Substitutions in a nanobody against a Lysobacter DUF721 protein

A proline sits at the very start of a helix, with a strand carrying an arginine, an aspartate and a histidine nearby. This is our site on the target, a DUF721 domain-containing protein from Lysobacter, and the binder is a nanobody. Every structure and every effect on binding here is a computer prediction, not a measurement.

The target: MEEHVEWFHFTLCRDQSVGPIELRRIWMEASGTTNISVGRDHRAMLGKRAVVYSLRASPRLANLHAIEARLRFLLAQARLNSVLTVVTH

The starting nanobody: EVQLVESGGGVVQPGGSLRLSCAASGFTISDYDLYWYRQAAGIERELIASISTGGSTDYVDSVKGRFTISRDNSENTMYLQMNSLRAEDTGLYYCAAEDVSRPHSNFGDNLDYWGQGTLVTVSS

Computed backbone of the complex, before any changes:
């Protein structure tokens, strides 16, 4: 079984959160595959702890520019005010 | 010993209501995200509702508007209010908990504690 790698992570404005059901739906639709996983953790950012949502898939995931565009659209459609980071490998 | 114990399952007619409870012992739910799963015969267990430590809720489309997840940290208990029940809601209902202080590679999928399940049967 292929190990998943992080392709994107994002934070939301304070007072927003997203649950695992909606997050998986968004990521599956953006990536075009069901072979995905999502994460949530706490990271130190700018001297504060922040909730970070992690979007993971096969290291062979392709068409990242199109996926990023769909992801930004889907997050906006869900009214999630996000700061999205593309993870380089 | 850490335990999650579900209760409140039973037999109900279509359109009826049930309230499930999930009582925790051996740990304090305040630092945990909480989840309801259900499993129908011959089908994989599915996550149907979640509630964060901060009270944010998340539902699958098939139960949205009919089911309400809630938590009462002072009673160390989570609830699932199920209204407008349908035959397809029949199954075993499990509660589960996830420690929010740990990094999680599979949000809502790698859970620390599970209950034994309570049976809900919706039939006429």
């Amino acid at each position: 079984m292929e190990e998943h790698v992080e392709w994107f992570h994002f934070t939301l404005c304070r007072d927003q959160s997203v649950g695992p059901i909606e997050l998986r739906r968004i990521w599956m639709e953006a990536s075009g595959t069901t072979n995905i996983s999502v994460g949530r953790d706490h990271r130190a950012m700018l001297g504060k702890r922040a909730v970070v949502y992690s979007l993971r898939a096969s290291p062979r995931l392709a068409n990242l520019h199109a996926i990023e565009a769909r992801l930004r659209f889907l997050l906006a459609q869900a009214r999630l005010n996000s700061v999205l980071t593309v993870v380089t490998h | 010993e850490v335990q999650l114990v579900e209760s409140g399952g039973g037999v109900v007619q279509p359109g009826g209501s049930l309230r499930l409870s999930c009582a925790a012992s051996g740990f304090t739910i305040s630092d945990y995200d909480l989840y309801w799963y259900r499993q129908a015969a011959g089908i994989e267990r599915e996550l149907i509702a979640s509630i964060s430590t901060g009270g944010s809720t998340d539902y699958v489309d098939s139960v949205k508007g009919r089911f309400t997840i809630s938590r009462d940290n002072s009673e160390n208990t989570m609830y699932l209010q199920m209204n407008s029940l349908r035959a397809e809601d029949t199954g075993l209902y499990y509660c589960a908990a996830e420690d929010v202080s740990r990094p999680h590679s599979n949000f809502g999928d790698n859970l620390d504690y599970w209950g034994q399940g309570t049976l809900v049967t919706v039939s006429s």

Residues are numbered sequentially along each chain, not by an antibody scheme. The proline is the target's Pro20, and the nanobody's Tyr35, Leu47, Ser50 and Phe107 gather around it. Each round alters the working design, the best so far, and is compared with it.

We begin with Asp33 to Pro in CDR1 and Asp58 to Phe in CDR2, a pair that scores far below the working design. Asp33 forms a salt bridge with the target's Arg40. Asp58 lies against the target's Gly19 and Ile21 and hydrogen-bonds to the backbone of Ile21 and Glu22. Neither replacement can supply those polar contacts, but the variant cannot be placed reliably on the target, and we cannot divide the blame.

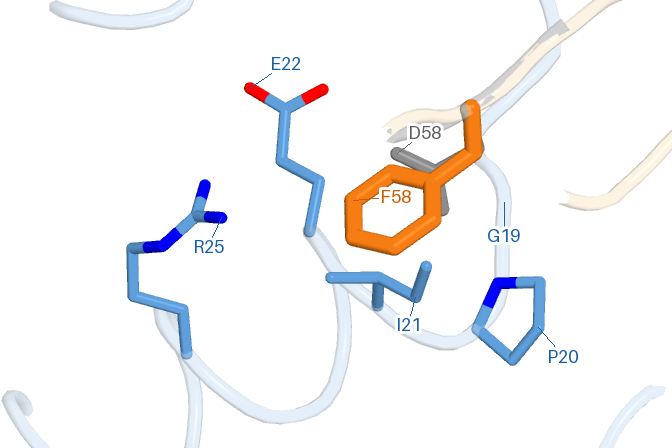
Asp58 to Phe, laid onto the earlier pose, with the old side chain gray, the new one orange and target residues including Pro20, Ile21 and Glu22 blue. Dashes in these pictures mark polar contacts in a single prediction; the text follows the consensus of the predictions, so the two can differ.

Next, Asp58 to Ile with Asp109 to Gln in CDR3 gives a large predicted loss. Asp109 only grazes the target's Arg24, whereas isoleucine at 58 removes a side chain that makes hydrogen bonds. That makes position 58 the likelier cause, though there is no dependable model of the complex to inspect.

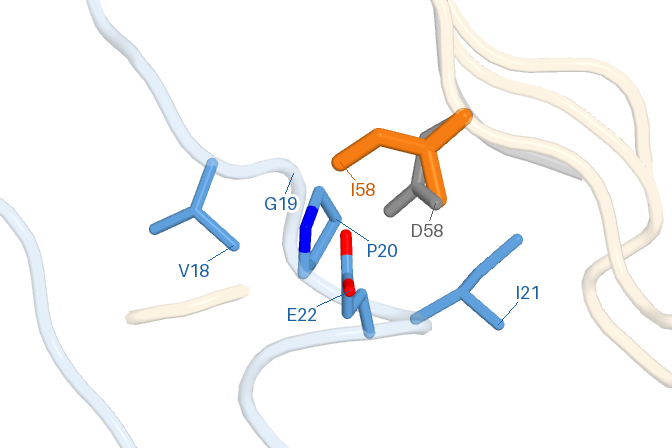
Asp58 to Ile, laid onto the earlier pose, beside target residues Val18 through Glu22.

Val100 to Leu and Asp109 to Gln, both in CDR3, score level with the working design and are not kept. Position 100 bonds to the target's His42 through its backbone, which leucine does equally well, and Gln109 still brushes Arg24. A backbone hydrogen bond from the nanobody's Phe107 to Arg24 disappears at no evident cost. The tolerance of Gln109 here points again to Ile58 in the previous round.

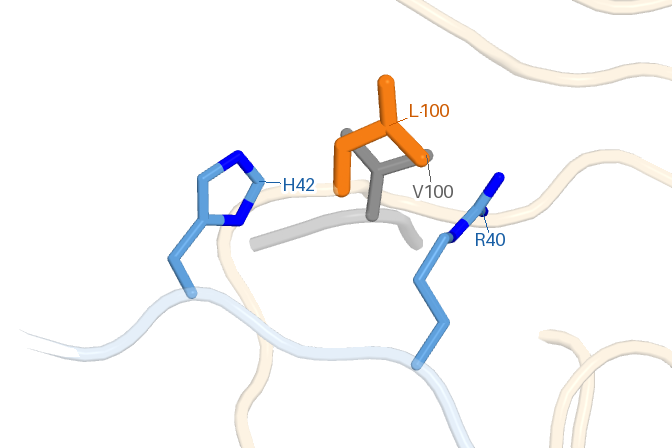
Val100 to Leu, with the target's Arg40 and His42.

Now Asp58 to Asn, alone, scores far below the working design. Asparagine is almost the same shape, yet no convincing arrangement on the target survives. The target's Ile21 and Glu22 lie in the first turn of a helix, where exposed backbone NH groups favor a negative partner. Aspartate probably caps that turn in a way a neutral amide cannot match, despite the like charge of Glu22 nearby.

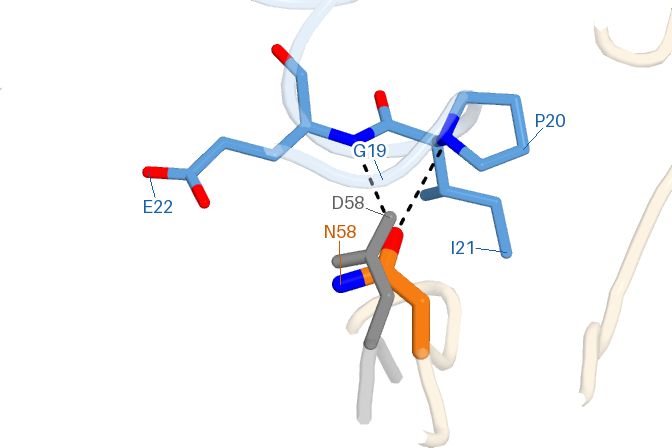
Asp58 to Asn, with the target's Gly19, Pro20, Ile21 and Glu22.

In CDR3, Val100 to Glu with Arg102 to Trp brings a predicted loss. Glu100 keeps the backbone bond to the target's His42, while position 102 trades a faint contact with Arg40 for one with His42. These small shifts do not explain the result.

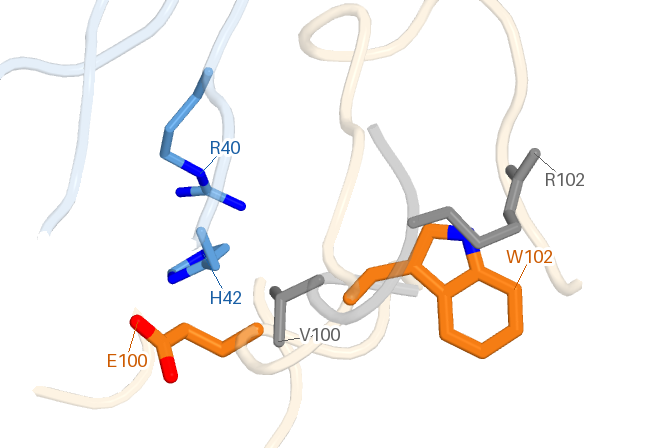
Val100 to Glu and Arg102 to Trp, near the target's Arg40 and His42.

Further along that loop, Gly108 to Arg scores far below the working design. The glycine sits just within reach of the target's Pro20 and Arg24, and the variant finds no reliable position. Arginine might crowd the proline, repel Arg24 or disturb a bend that needs glycine's flexibility.

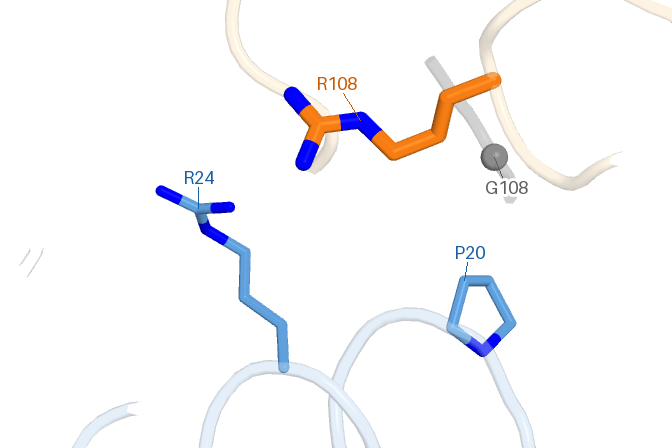
Gly108 to Arg, with the target's Pro20 and Arg24.

For Asp58 to Val with Val100 to Gln, the prediction is a large loss. The complex is again too uncertain to read. Valine cannot hydrogen-bond to the start of the helix with its side chain, which fits the capping idea, although Gln100 may contribute.

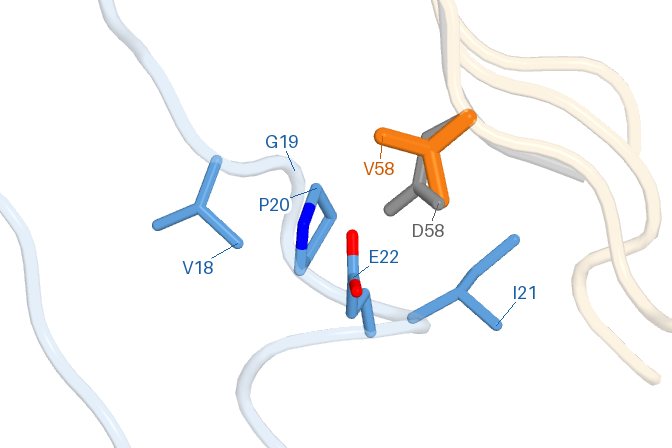
Asp58 to Val, laid onto the earlier pose, alongside target residues Val18 through Glu22.

Ser105 to Thr and Phe107 to Trp, in CDR3, leave the prediction essentially unchanged. Phe107 nestles between the target's Gly19, Pro20 and Leu23 and its strand residues Val38, Gly39, Arg40 and Tyr53. Tryptophan, another aromatic, reaches the same set. Thr105 rests against the target's Arg56, where serine makes a backbone hydrogen bond. Neither substitution is carried forward.

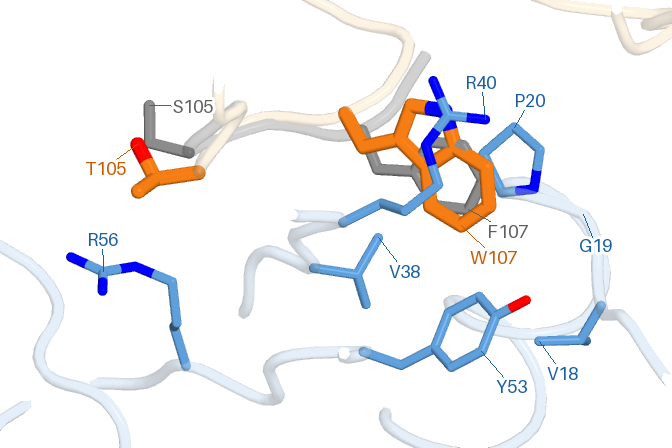
Phe107 to Trp and Ser105 to Thr, among target residues including Pro20, Val38, Tyr53 and Arg56.

Asp109 to Asn scores about even with the working design. Its contact with the target's Arg24 stays marginal, so the charge seems dispensable. New hydrogen bonds run from the nanobody's Tyr59 backbone to Arg25 and from its Asn106 to Arg24, without a net benefit.

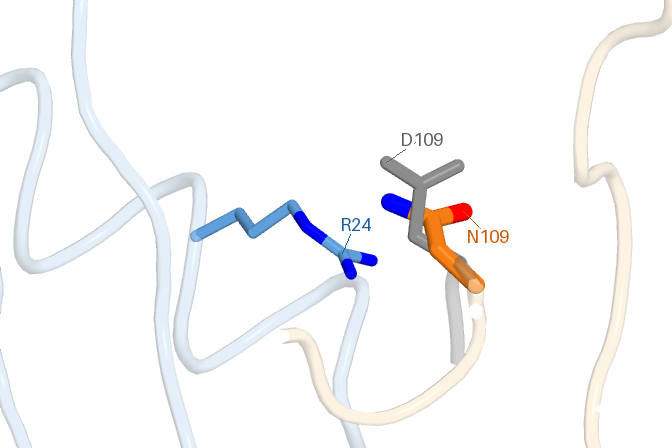
Asp109 to Asn, beside the target's Arg24.

With Ser105 to Leu, there is neither a predicted gain nor a loss. The backbone bond to the target's Arg56 gives way to glancing contacts with Ser37, Val38, Gly39 and Arg56, and the nanobody's Tyr59 again bonds to Arg25. Leucine apparently finds nowhere to bury itself. The working design is still the starting sequence.

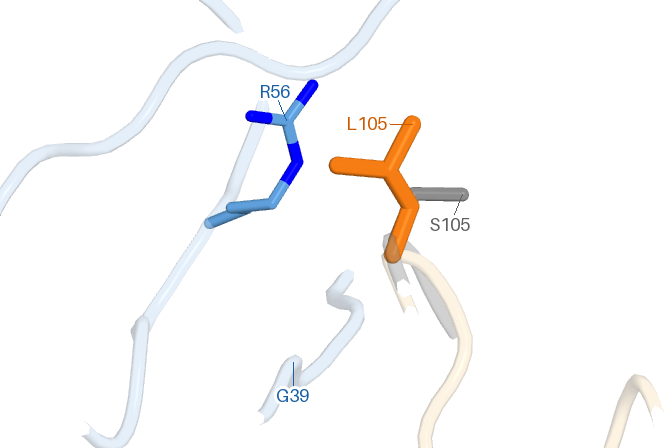
Ser105 to Leu, with the target's Gly39 and Arg56.

Gly54 to Arg in CDR2 and Pro103 to Glu in CDR3 together score above the working design, and both are kept. Position 54 has no lasting target contact before or after. Pro103 only skims the target's Asp41, but Glu103 pairs backbone to backbone with His42 and forms a salt bridge with Arg49. The nanobody's Arg102 also gains a hydrogen bond to His42, and its Asn106 bonds to Arg24 and Arg56. Replacing proline frees a backbone NH and may let the loop settle along the strand, though this round does not isolate that effect.

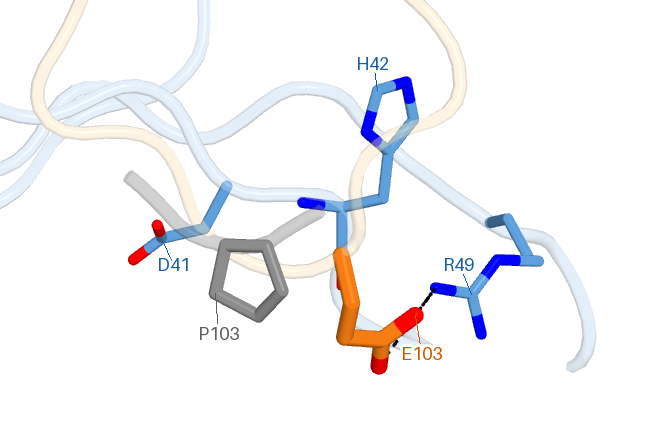
Pro103 to Glu, with the target's Asp41, His42 and Arg49.

On this background, Phe107 to Trp alone gives a predicted loss. The larger ring no longer touches the target's Val18, Gly19 or Tyr53, and the backbone bond to Arg24 goes. The nanobody's Ser50, Asp58 and Asn106 also lose contacts, with Pro20, Gly19 and Arg24 respectively. Tryptophan is tolerated in the earlier loop alongside Thr105, so perhaps the present loop leaves less room to adjust.

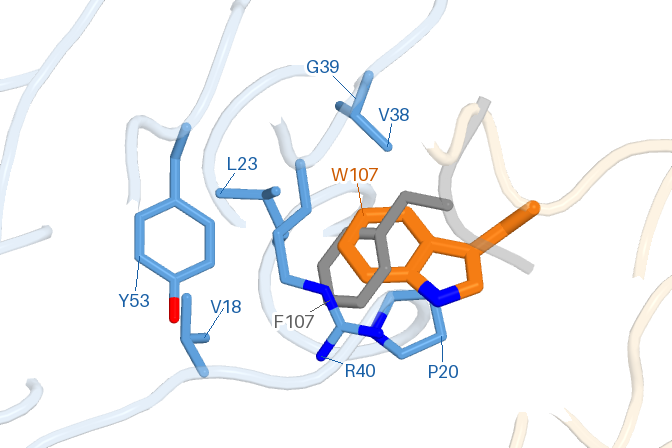
Phe107 to Trp, among target residues including Val18, Pro20, Leu23 and Tyr53.

Ser101 to Asn with Glu103 to Pro scores below the working design. Either residue at 101 hardly meets the target's His42. Restoring proline removes the backbone pairing with His42 and the salt bridge to Arg49, and the nanobody's Asn106 loses its bond to Arg24. Since Arg54 is still present, this supports position 103 as the source of the earlier gain.

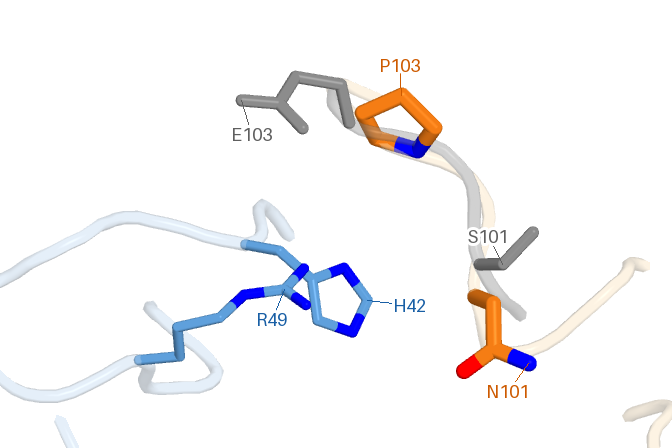
Glu103 to Pro and Ser101 to Asn, near the target's His42 and Arg49.

In CDR2, Ser52 to Asn yields a predicted gain and joins the working design. Serine has no consistent partner, while asparagine hydrogen-bonds to the target's Ser17, in the loop before the helix. The slightly longer polar side chain plausibly spans a gap that serine cannot.

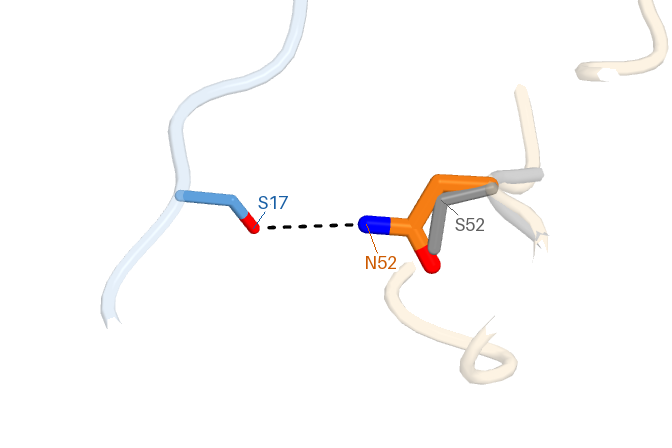
Ser52 to Asn, beside the target's Ser17.

Arg102 to Thr with Phe107 to Ser scores far below the working design. No trustworthy complex emerges. Arg102 bonds to the target's His42 through its backbone, which threonine could in principle preserve, but serine cannot fill the space of a phenyl ring. Emptying the hollow between helix and strands is the likelier cause.

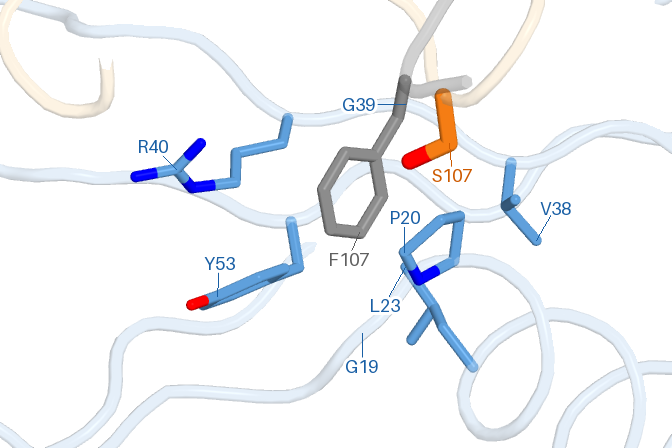
Phe107 to Ser, among target residues including Pro20, Leu23, Val38 and Tyr53.

Ser101 to Asn with Arg102 to His scores above the working design, and both are kept. Each new residue only brushes the target's His42. The backbone bond from position 102 is gone, as is a salt bridge between the nanobody's Glu98 and the target's Arg40. The contacts do not account for this gain, and neither substitution can claim it alone.

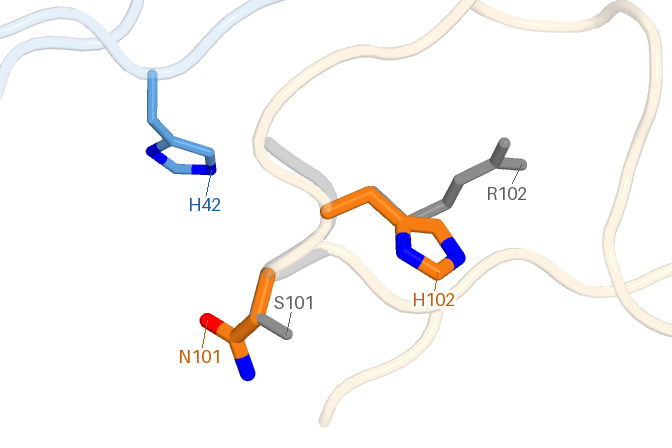
Arg102 to His and Ser101 to Asn, beside the target's His42.

That variant is the best of the series and scores far above the start. It carries Ser52 to Asn, Gly54 to Arg, Ser101 to Asn, Arg102 to His and Pro103 to Glu.

Its sequence: EVQLVESGGGVVQPGGSLRLSCAASGFTISDYDLYWYRQAAGIERELIASINTRGSTDYVDSVKGRFTISRDNSENTMYLQMNSLRAEDTGLYYCAAEDVNHEHSNFGDNLDYWGQGTLVTVSS

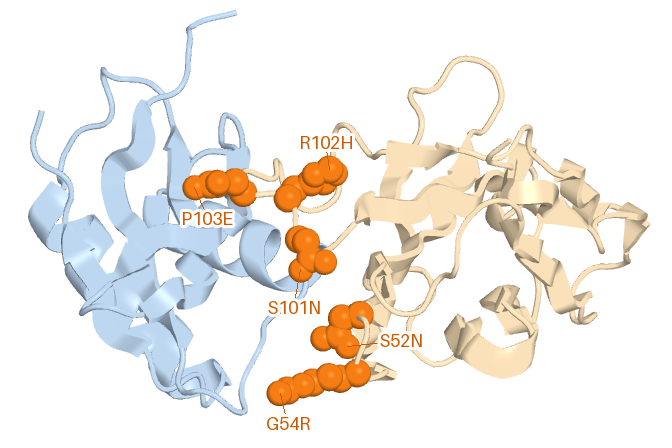
The whole final complex, with the target pale blue, the nanobody pale orange and the side chains that differ from the start as orange spheres.

So what does this target want? The predictions favor an aspartate at nanobody position 58, facing the start of the helix, and an aromatic ring at 107, preferably phenylalanine, beside the target's Pro20. Around them, the nanobody's Leu47, Ser50 and Val60 cover Pro20 and Ile21, while its Asp33 and Asp61 pair with Arg40 and Arg25, although none of these supporting residues is varied alone.

They also favor asparagine at 52 to reach the target's Ser17, and a CDR3 backbone that can hydrogen-bond along the strand from Arg40 to His42. Glutamate suits position 103, where the backbone pairing persists in the final model although the salt bridge does not. Asn101 and His102 are favored as a pair, and positions 105 and 109 tolerate some variation. What they argue against is a neutral residue at 58, proline at 103, a small side chain at 107 and arginine in place of the glycine at 108.